# A nanobody against a mosquito alpha-macroglobulin receptor-binding domain

The target is an alpha-macroglobulin receptor-binding domain-containing protein from the Anopheles gambiae species complex, and the sequence used may cover just one domain. The site lies across a set of strands bearing Leu43, Arg72, Ile81, Tyr83 and Tyr115, with neighbouring loops supplying Tyr75, Tyr117, Tyr118 and Thr120.

Target sequence: MNIRHRFELDLQKQNTNSNNELRLNVCANYVPSLIDSRSNVALVEVTLPSGYVVDHNPISEQTTENPIQNIRILYGGTSVILYYNSMGSERNCFTVSAYKRFKVALKSPAYVVVYDYYETIRSAIEVYEVDKQYVCEICEEEDCPAECKK

Starting nanobody (VHH): DVQLVESGGGLVQPGGSLRLSCAASGRTSDIFNMGWFRQAPGKAREFVVAILWDAPGNDAVSLEGRFTISRDNAKNTVYLQINSLRPEDTAVYYCASAEEPSFLRRRSVSGYDYWGQGTLVTVSS

Co-folded model of the target and the binder:
């Protein structure tokens, strides 16, 4: 389930000192075309596996060429949204820090998506810690990735 | 909670233009985005266009290009400019707001938390 249209998205879980810690390195960039070199407002949505919440200072920005403009923490720390005024071909990287607050048995979405808010076909999504088919089970209609719409 | 009130609907001729307004009140600081949906008789409510609330850009254009959403945060209001009106644009138009992004449902009714009561647009020859 590699949905990549005009964005590159790479995720790397980092080693931690505890099985209760999660550190996720996220890098994203726009893929320029002949018409445009940068996206419109780009959002990065990071969801966490079931039972995890973000740390107090959950985002460590790794690059400064194109800074994060705003961070919105949702659902008491189980999702975080990062705003960029735009993305170009530069590599935009940050690390998300979270810890396991509860043990849970239920599946949950754990994905990162980068997308151009106003040109919604321009997006990339990567699933981590969850069966990628799960995305197809929770998406709706025109917002489902293309391979979900068979 | 957020309350939304649409206005500006009415009867227009094909090829004409119309501007709808949606005034937001209540916990407007919690708004992530606002959008417009419409529902023609006997059809499902469908997404038209949306705009981020506290981000760069004062307007956005729909995929087909005839609908422009704009915002005036000082007035807690979004507008829908509808150009080149067609009879198939006849519908009740609803304003909606969401407190959080929902990439997988961002163009679906389930991705929005609060709704107005709607304003009727009728396009007749």
């Amino acid at each position: 389930m590699n949905i990549r249209h005009r964005f590159e998205l790479d995720l790397q879980k980092q080693n931690t000192n505890s099985n209760n810690e999660l550190r996720l390195n996220v890098c994203a960039n726009y893929v320029p075309s002949l018409i445009d070199s940068r996206s419109n407002v780009a959002l990065v949505e990071v969801t966490l596996p079931s039972g995890y919440v973000v740390d107090h200072n959950p985002i460590s920005e790794q690059t400064t060429e194109n800074p994060i403009q705003n961070i919105r923490i949702l659902y008491g720390g189980t999702s975080v949204i990062l705003y960029y005024n735009s993305m170009g071909s530069e590599r935009n990287c940050f690390t998300v820090s979270a810890y396991k607050r509860f043990k849970v048995a239920l599946k949950s979405p754990a994905y990162v998506v980068v997308y151009d808010y106003y040109e919604t076909i321009r997006s990339a999504i990567e699933v981590y810690e969850v069966d990628k088919q799960y995305v197809c089970e929770i998406c709706e209609e025109e917002d489902c990735p293309a391979e979900c719409k068979k | 909670d957020v309350q939304l009130v649409e206005s500006g609907g009415g009867l227009v001729q094909p090829g004409g233009s119309l501007r709808l307004s949606c005034a937001a009140s209540g916990r407007t600081s919690d708004i992530f985005n606002m959008g417009w949906f419409r529902q023609a008789p006997g059809k499902a409510r469908e997404f038209v266009v949306a705009i981020l609330w506290d981000a760069p850009g004062n307007d956005a254009v729909s995929l087909e290009g005839r609908f422009t959403i704009s915002r005036d945060n000082a007035k807690n209001t979004v507008y829908l400019q509808i150009n080149s009106l067609r009879p198939e644009d006849t519908a009740v138009y609803y304003c909606a707001s969401a407190e959080e992004p929902s990439f997988l449902r961002r163009r679906s009714v389930s991705g929005y938390d609060y709704w107005g009561q709607g304003t009727l647009v009728t396009v007749s020859s």

Numbering runs sequentially along each chain and follows no antibody scheme. All structures and binding effects described here were computed, and none was measured in a laboratory. Each trial applied a pair of changes to the baseline, meaning the best design up to that point. Changes always refer to the binder.

## The loops over the target's strands

Trial 1. When I31V/F103Y was introduced, the predicted complex was weaker, and the baseline stayed. The binder's Ile31 had made a backbone hydrogen bond to target Arg72, while its Phe103 had rested against target Val113, Tyr115 and Ser123. The variant could not be placed reliably. Valine keeps the same backbone groups, so the hydroxyl added at 103 is a plausible culprit, perhaps lacking room or a partner.

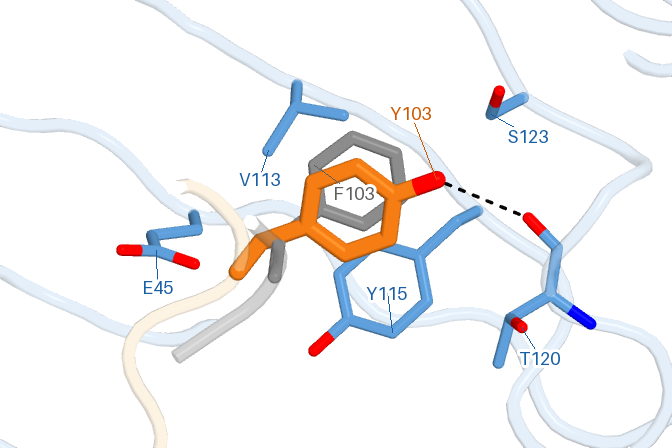
F103Y beside target Val113, Tyr115 and Ser123, with the old side chain in gray, the new one in orange and target residues in blue. Here and below, any dashes link polar atoms that lie close in one sampled model; the text follows the consensus of the predictions, so the two can differ.

Trial 2. A50W/L52E likely made the nanobody a looser binder than the baseline, and was dropped. In CDR2, Ala50 had only grazed target Tyr117 and Tyr118. Leu52 had lain against target Leu43 and Tyr117, with a backbone hydrogen bond to Tyr118. No dependable binding arrangement emerged. Tryptophan may have crowded the tyrosines, or glutamate may have paid a price for burying its charge.

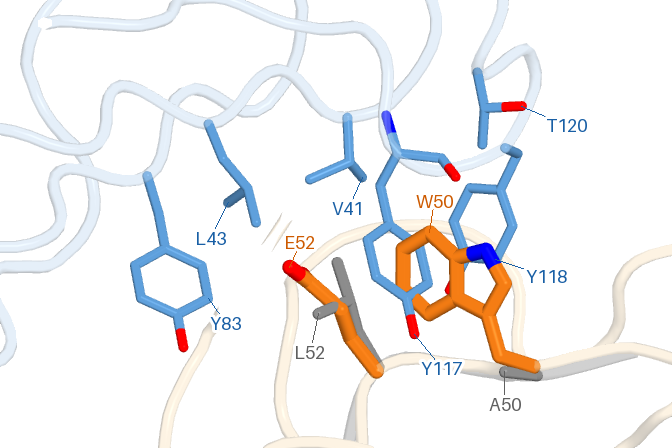
L52E and A50W near target Leu43, Tyr117 and Tyr118, with the variant laid onto the earlier design's pose.

Trial 3. The thing to know about D54I/R105L is that it greatly strengthened the predicted interaction, making this the new baseline. The binder's Asp54 had had no lasting contact, whereas Ile54 leaned on target Tyr83. At binder position 105, arginine had touched target Glu140 and leucine found no steady partner.

Elsewhere, the binder's Phe32 reached target Ile81 and its Glu100 gained hydrogen bonds with Tyr75, while its residues 30 and 31 lost their backbone bonds to Arg72. Covering an aromatic ring with a hydrophobic side chain could explain the gain, although neither change was tested alone.

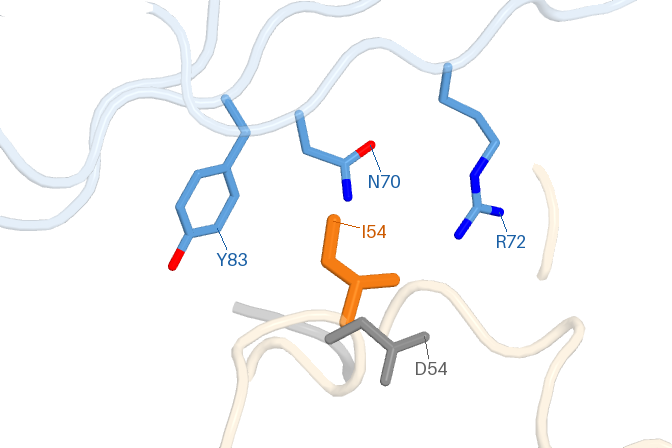
D54I with target Asn70, Arg72 and Tyr83.

## Around target Arg72, Tyr75 and Tyr117

Trial 4. Relative to the baseline, F32M/E99Q was predicted to bind much worse, and was not kept. Phe32, in CDR1, had spanned target Leu43, Arg72 and Ile81. Met32 touched Arg72 and Tyr83 but missed both aliphatic residues. In CDR3, Glu99 had made a backbone hydrogen bond to target Arg72, and Gln99 held no regular contact. Losing either the broad ring or the negative charge near the arginine may have mattered.

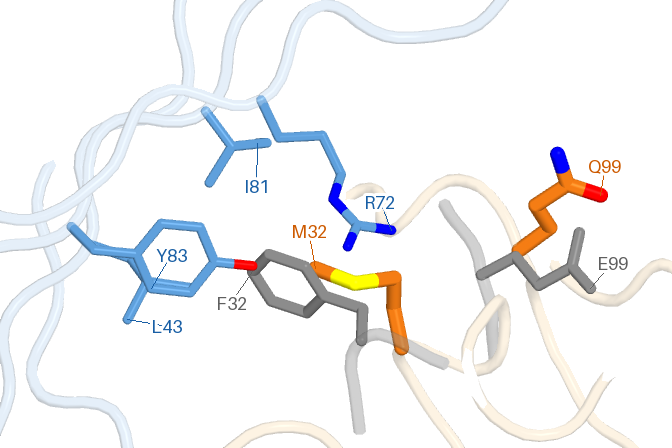
F32M and E99Q with target Leu43, Arg72, Ile81 and Tyr83.

Trial 5. With E100H/L104R in place, the modelled complex was weaker, so the baseline held. The binder's Glu100 had lain along target Leu74 and Tyr75 and hydrogen-bonded with the latter, but His100 kept only a packing contact with Tyr75. Its Leu104 had met target Tyr111, which Arg104 did not hold. The binder's Phe103 also lost a backbone bond to target Glu45, suggesting that this stretch of CDR3 was less well anchored.

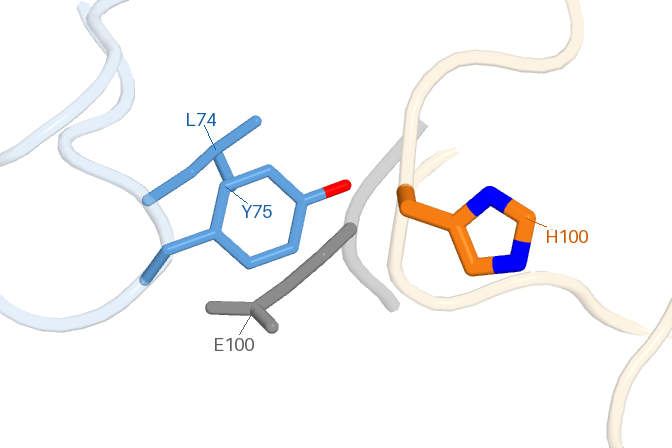
E100H next to target Leu74 and Tyr75.

Trial 6. L52W/F103H was expected to make a far looser binder, and was set aside. In the baseline, binder Leu52 nestled among target Val41, Tyr83 and Tyr117. Binder Phe103 covered target Val113, Tyr115 and Ser123. The variant's position on the target was uncertain. Tryptophan may have been too bulky at 52, and histidine, like tyrosine earlier, brought polarity to a position that may prefer a plain hydrocarbon ring.

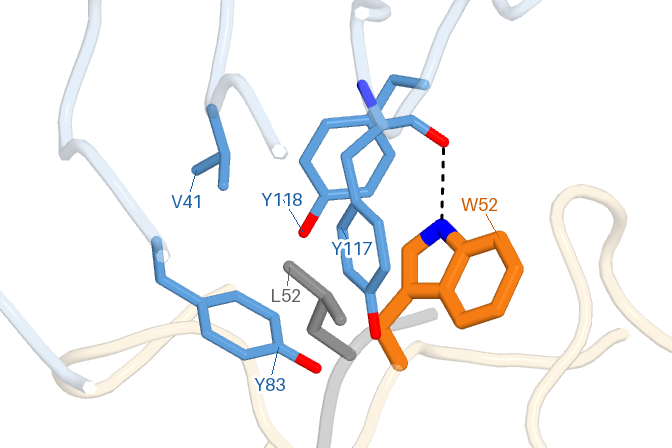
L52W among target Val41, Tyr83, Tyr117 and Tyr118.

Trial 7. F32S/I51L weakened the computed interaction with the target and was not carried forward. Where the binder's Phe32 had covered target Leu43, Arg72 and Ile81, Ser32 merely brushed Arg72. Binder residue 51 traded target Tyr118 for Tyr117. The whole nanobody shifted, its Asn33 lost a hydrogen bond to target Tyr117, and its Leu52 moved its backbone bond from Tyr118 to Tyr117. The ring at 32 may have helped to fix the binder's position.

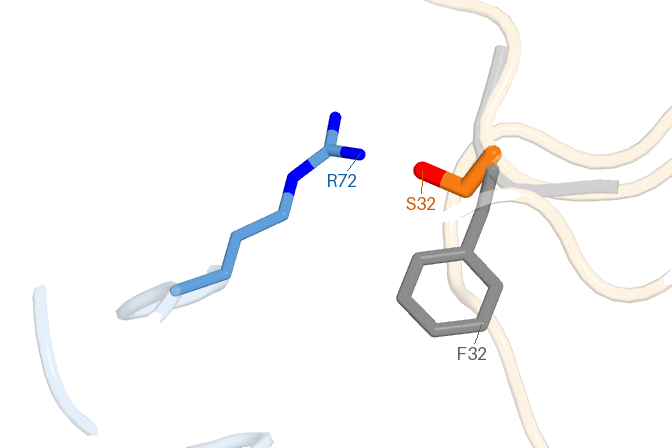
F32S near target Arg72, with the old binder laid onto the new pose.

Trial 8. Compared with the baseline, N33L/E99R probably bound far worse in the prediction, and was discarded. The binder's Asn33 had hydrogen-bonded to target Tyr117, and its Glu99 had bonded through the backbone to target Arg72. No trustworthy placement was found for the variant. A leucine side chain cannot form hydrogen bonds, and arginine at 99 would bring a positive charge near the target's own, so either could have been harmful.

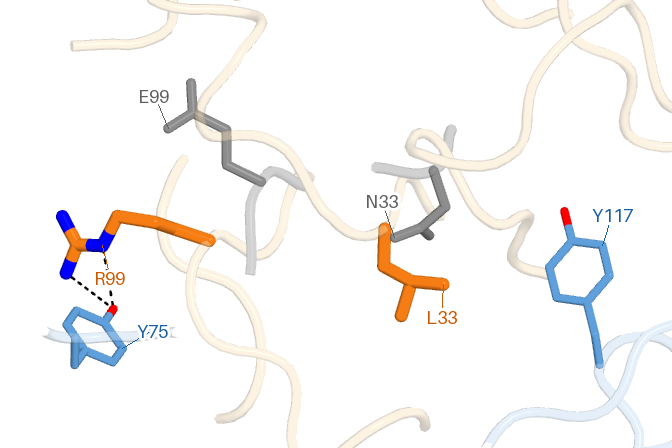
E99R and N33L with target Tyr75 and Tyr117.

## CDR2, CDR3 and the target's tyrosines

Trial 9. When L52F/E100T was introduced, the predicted complex was much weaker, leaving the baseline unchanged. Binder Phe52 kept leucine's contacts with target Val41, Tyr83 and Tyr117 and added Leu43, but its backbone bond moved from Tyr118 to Tyr117. Binder Thr100 still bonded to target Tyr75 but no longer reached Leu74. The binder also lost its Asn33 bond to Tyr117, its Ile51 contact with Tyr118 and its Ile54 contact with Tyr83. The larger ring may have gained a contact by displacing its neighbours.

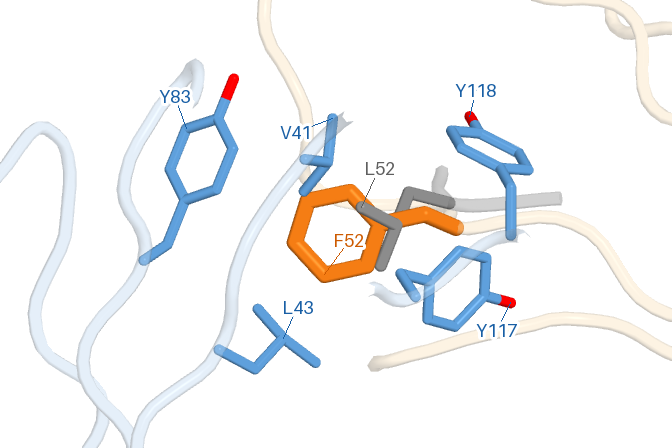
L52F among target Val41, Leu43, Tyr83, Tyr117 and Tyr118.

Trial 10. L52T/R106D likely gave a much looser binder than the baseline, and was dropped. The binder's Leu52 had sat between target Val41, Tyr83 and Tyr117, and its Arg106 had both touched and hydrogen-bonded to target Thr120. The variant had no well-defined place on the target. Both replacements were shorter, and neither polar threonine nor charged aspartate would be expected to supply the same nonpolar surface.

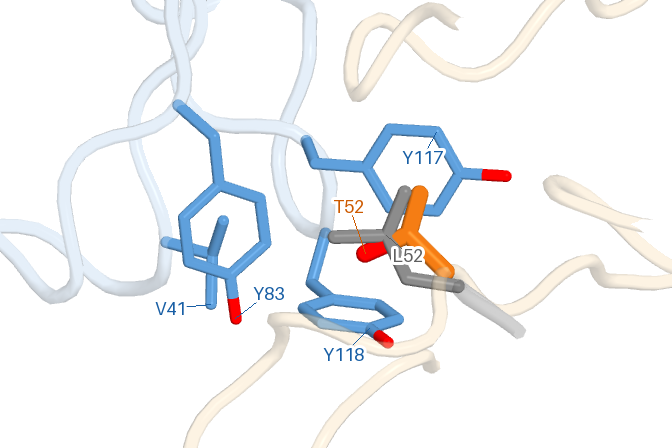
L52T near target Val41, Tyr83 and Tyr117, with the variant laid onto the earlier design's pose.

Trial 11. The thing to know about I54M/L104V is that it sharply weakened the modelled interaction, so it was not kept. The binder's Ile54 had rested on target Tyr83 and its Leu104 on target Tyr111. With no reliable structure for the variant, contacts could not explain so large a loss. Both replacements were hydrophobic, which suggests that shape mattered at one position or both.

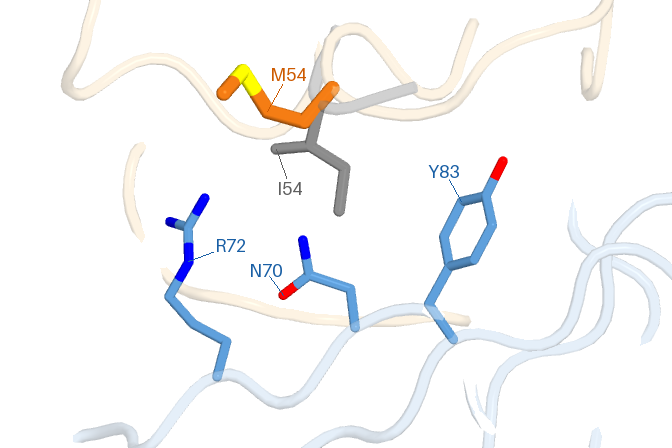
I54M near target Asn70, Arg72 and Tyr83, with the variant laid onto the earlier design's pose.

Trial 12. Relative to the baseline, F32M/L52V was predicted to bind far worse, and was set aside. It altered both the binder's ring over target Leu43, Arg72 and Ile81 and its leucine among target Val41, Tyr83 and Tyr117. The resulting arrangement was too uncertain to read. Methionine lacks the flat face of phenylalanine and valine is shorter than leucine, so the surface may have been less completely filled.

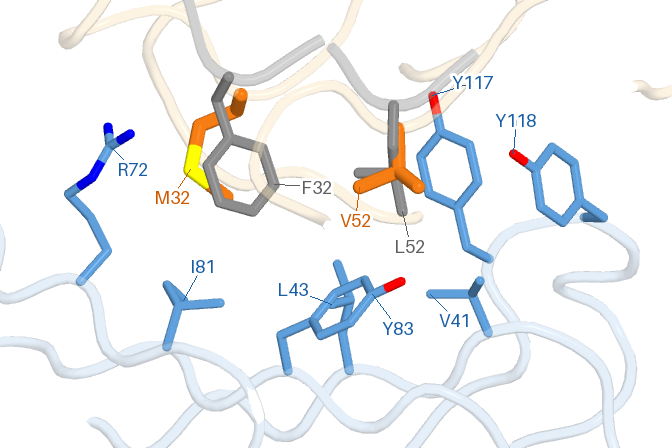
L52V and F32M with target Val41, Leu43, Arg72, Ile81, Tyr83 and Tyr117.

Trial 13. Once I54D/R107F was introduced, the computed complex was far weaker, and the baseline stayed. Binder Asp54 formed a salt bridge with target Arg72 in place of isoleucine's contact with Tyr83. Binder Phe107 touched target Thr120, where arginine had had no stable partner. Meanwhile, the binder's Glu100 lost its hydrogen bonds with target Tyr75. This roughly mirrored trial 3, supporting the inference that isoleucine suited position 54 better than aspartate, even with a salt bridge available.

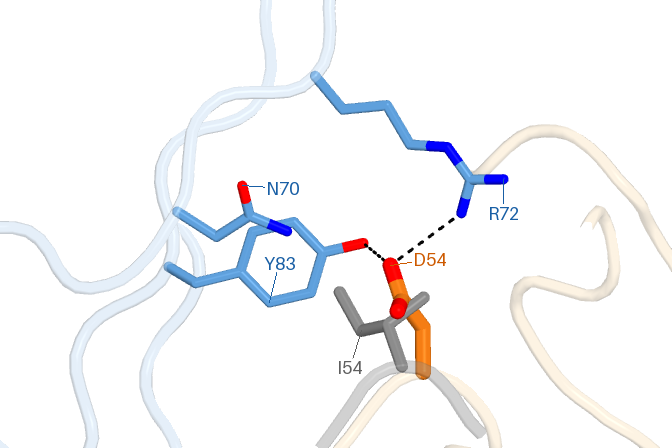
I54D with target Asn70, Arg72 and Tyr83.

## The loops beside target Tyr115 and Tyr117

Trial 14. P56G/S102P was expected to make a much looser binder, and was discarded. Binder position 56 had no persistent contact before or after. Binder Ser102 had skimmed target Glu45, Tyr75 and Tyr111, whereas Pro102 lay against Tyr117. Despite some new contacts around target Asn70 and Arg72, the binder's Phe32 left Arg72, and its Ile51 and Leu52 lost their contact and backbone bond with Tyr118. Removing one proline and adding another may have reshaped both loops.

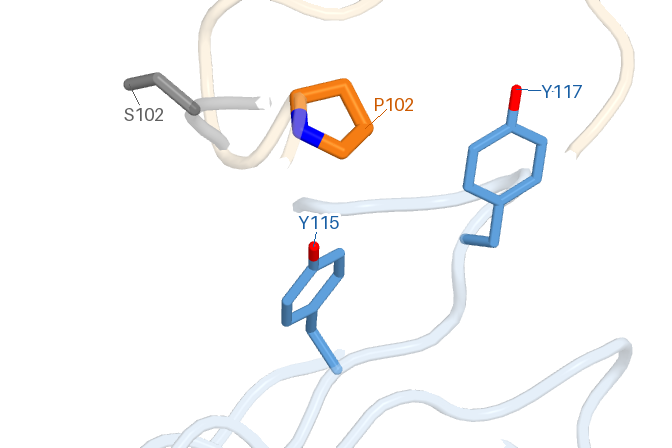
S102P near target Tyr115 and Tyr117, with the old binder laid onto the new pose.

Trial 15. N33E/L105R strengthened the predicted interaction with the target and became the baseline. Binder Glu33 kept asparagine's hydrogen bond to target Tyr117 and also lay against that residue. Binder Arg105, restored in place of a leucine with no steady contact, hydrogen-bonded to target Tyr75. Both long polar side chains can reach and bond with a tyrosine, so either may have contributed.

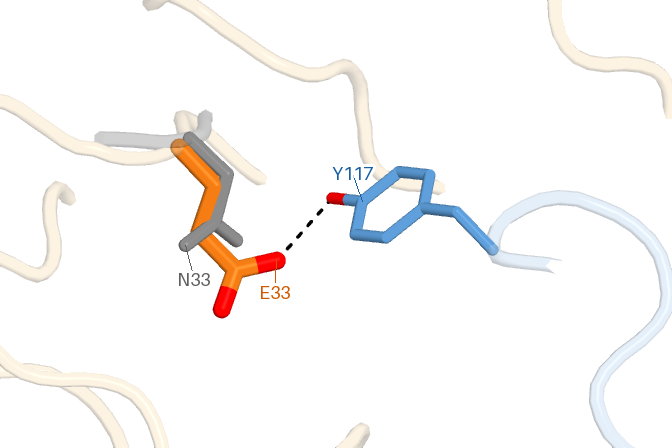
N33E beside target Tyr117.

Trial 16. Relative to the baseline, P101I/R106L was predicted to bind better, and was carried forward. The binder's Pro101 had touched target Leu74 and made a backbone bond to Tyr75, while Ile101 instead met Ile81 and Tyr117. Binder Leu106 gave up arginine's hydrogen bond to target Thr120, but kept touching it and added Tyr115. The binder's Ser102 gained a hydrogen bond to target Tyr111 and its Ile54 reached Arg72, though its Glu100 lost one bond to Tyr75. Broader hydrophobic packing plausibly outweighed the lost bonds.

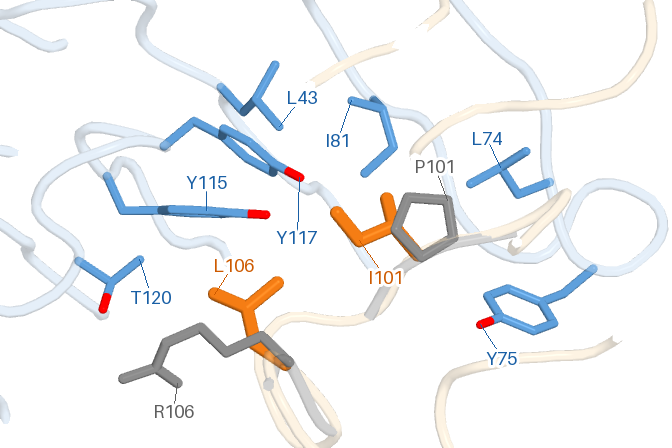
P101I and R106L with target Leu74, Tyr75, Ile81, Tyr115, Tyr117 and Thr120.

## The whole interface

The best design came from trial 16 and differed from the start by N33E/D54I/P101I/R106L, with position 105 back at arginine. It was predicted to bind far better than the starting nanobody, and its interface was modelled with confidence.

Final sequence: DVQLVESGGGLVQPGGSLRLSCAASGRTSDIFEMGWFRQAPGKAREFVVAILWIAPGNDAVSLEGRFTISRDNAKNTVYLQINSLRPEDTAVYYCASAEEISFLRLRSVSGYDYWGQGTLVTVSS

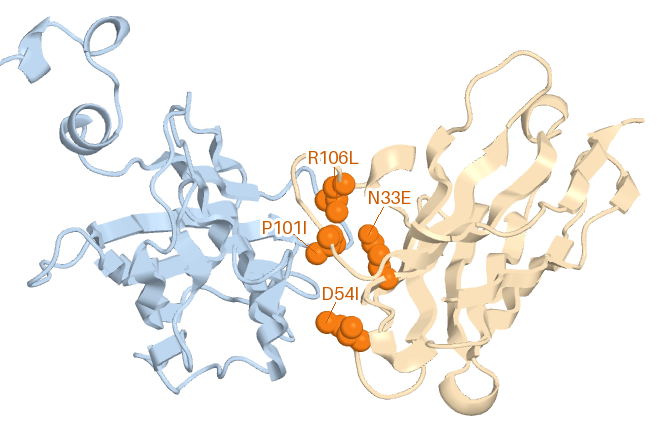
The whole final complex, with the target in pale blue, the binder in pale orange and the side chains that differ from the start as orange spheres.

Because changes came in pairs, the preferences of single positions remain inferences. The predictions favored a well-fitted hydrophobic centre. This meant binder Phe32 over target Leu43, Arg72 and Ile81, binder Leu52 among target Val41, Tyr83 and Tyr117, and binder Ile54 against target Tyr83 and Arg72. In CDR3 they favored Ile101 at target Ile81 and Tyr117, Phe103 at target Val113 and Tyr115, Leu104 at target Tyr111, and Leu106 at target Tyr115 and Thr120.

Around that centre, the predictions favored polar partners for the target's tyrosines: binder Glu33 for Tyr117, Glu100 and Arg105 for Tyr75, and Ser102 for Tyr111. They disfavored every pair that replaced the binder's Phe32, Leu52, Glu99, Glu100, Phe103 or Leu104. They also argued against resizing residue 52, adding polarity at 103, rearranging the loop prolines as in P56G/S102P, or trading the packing at 54 for a salt bridge.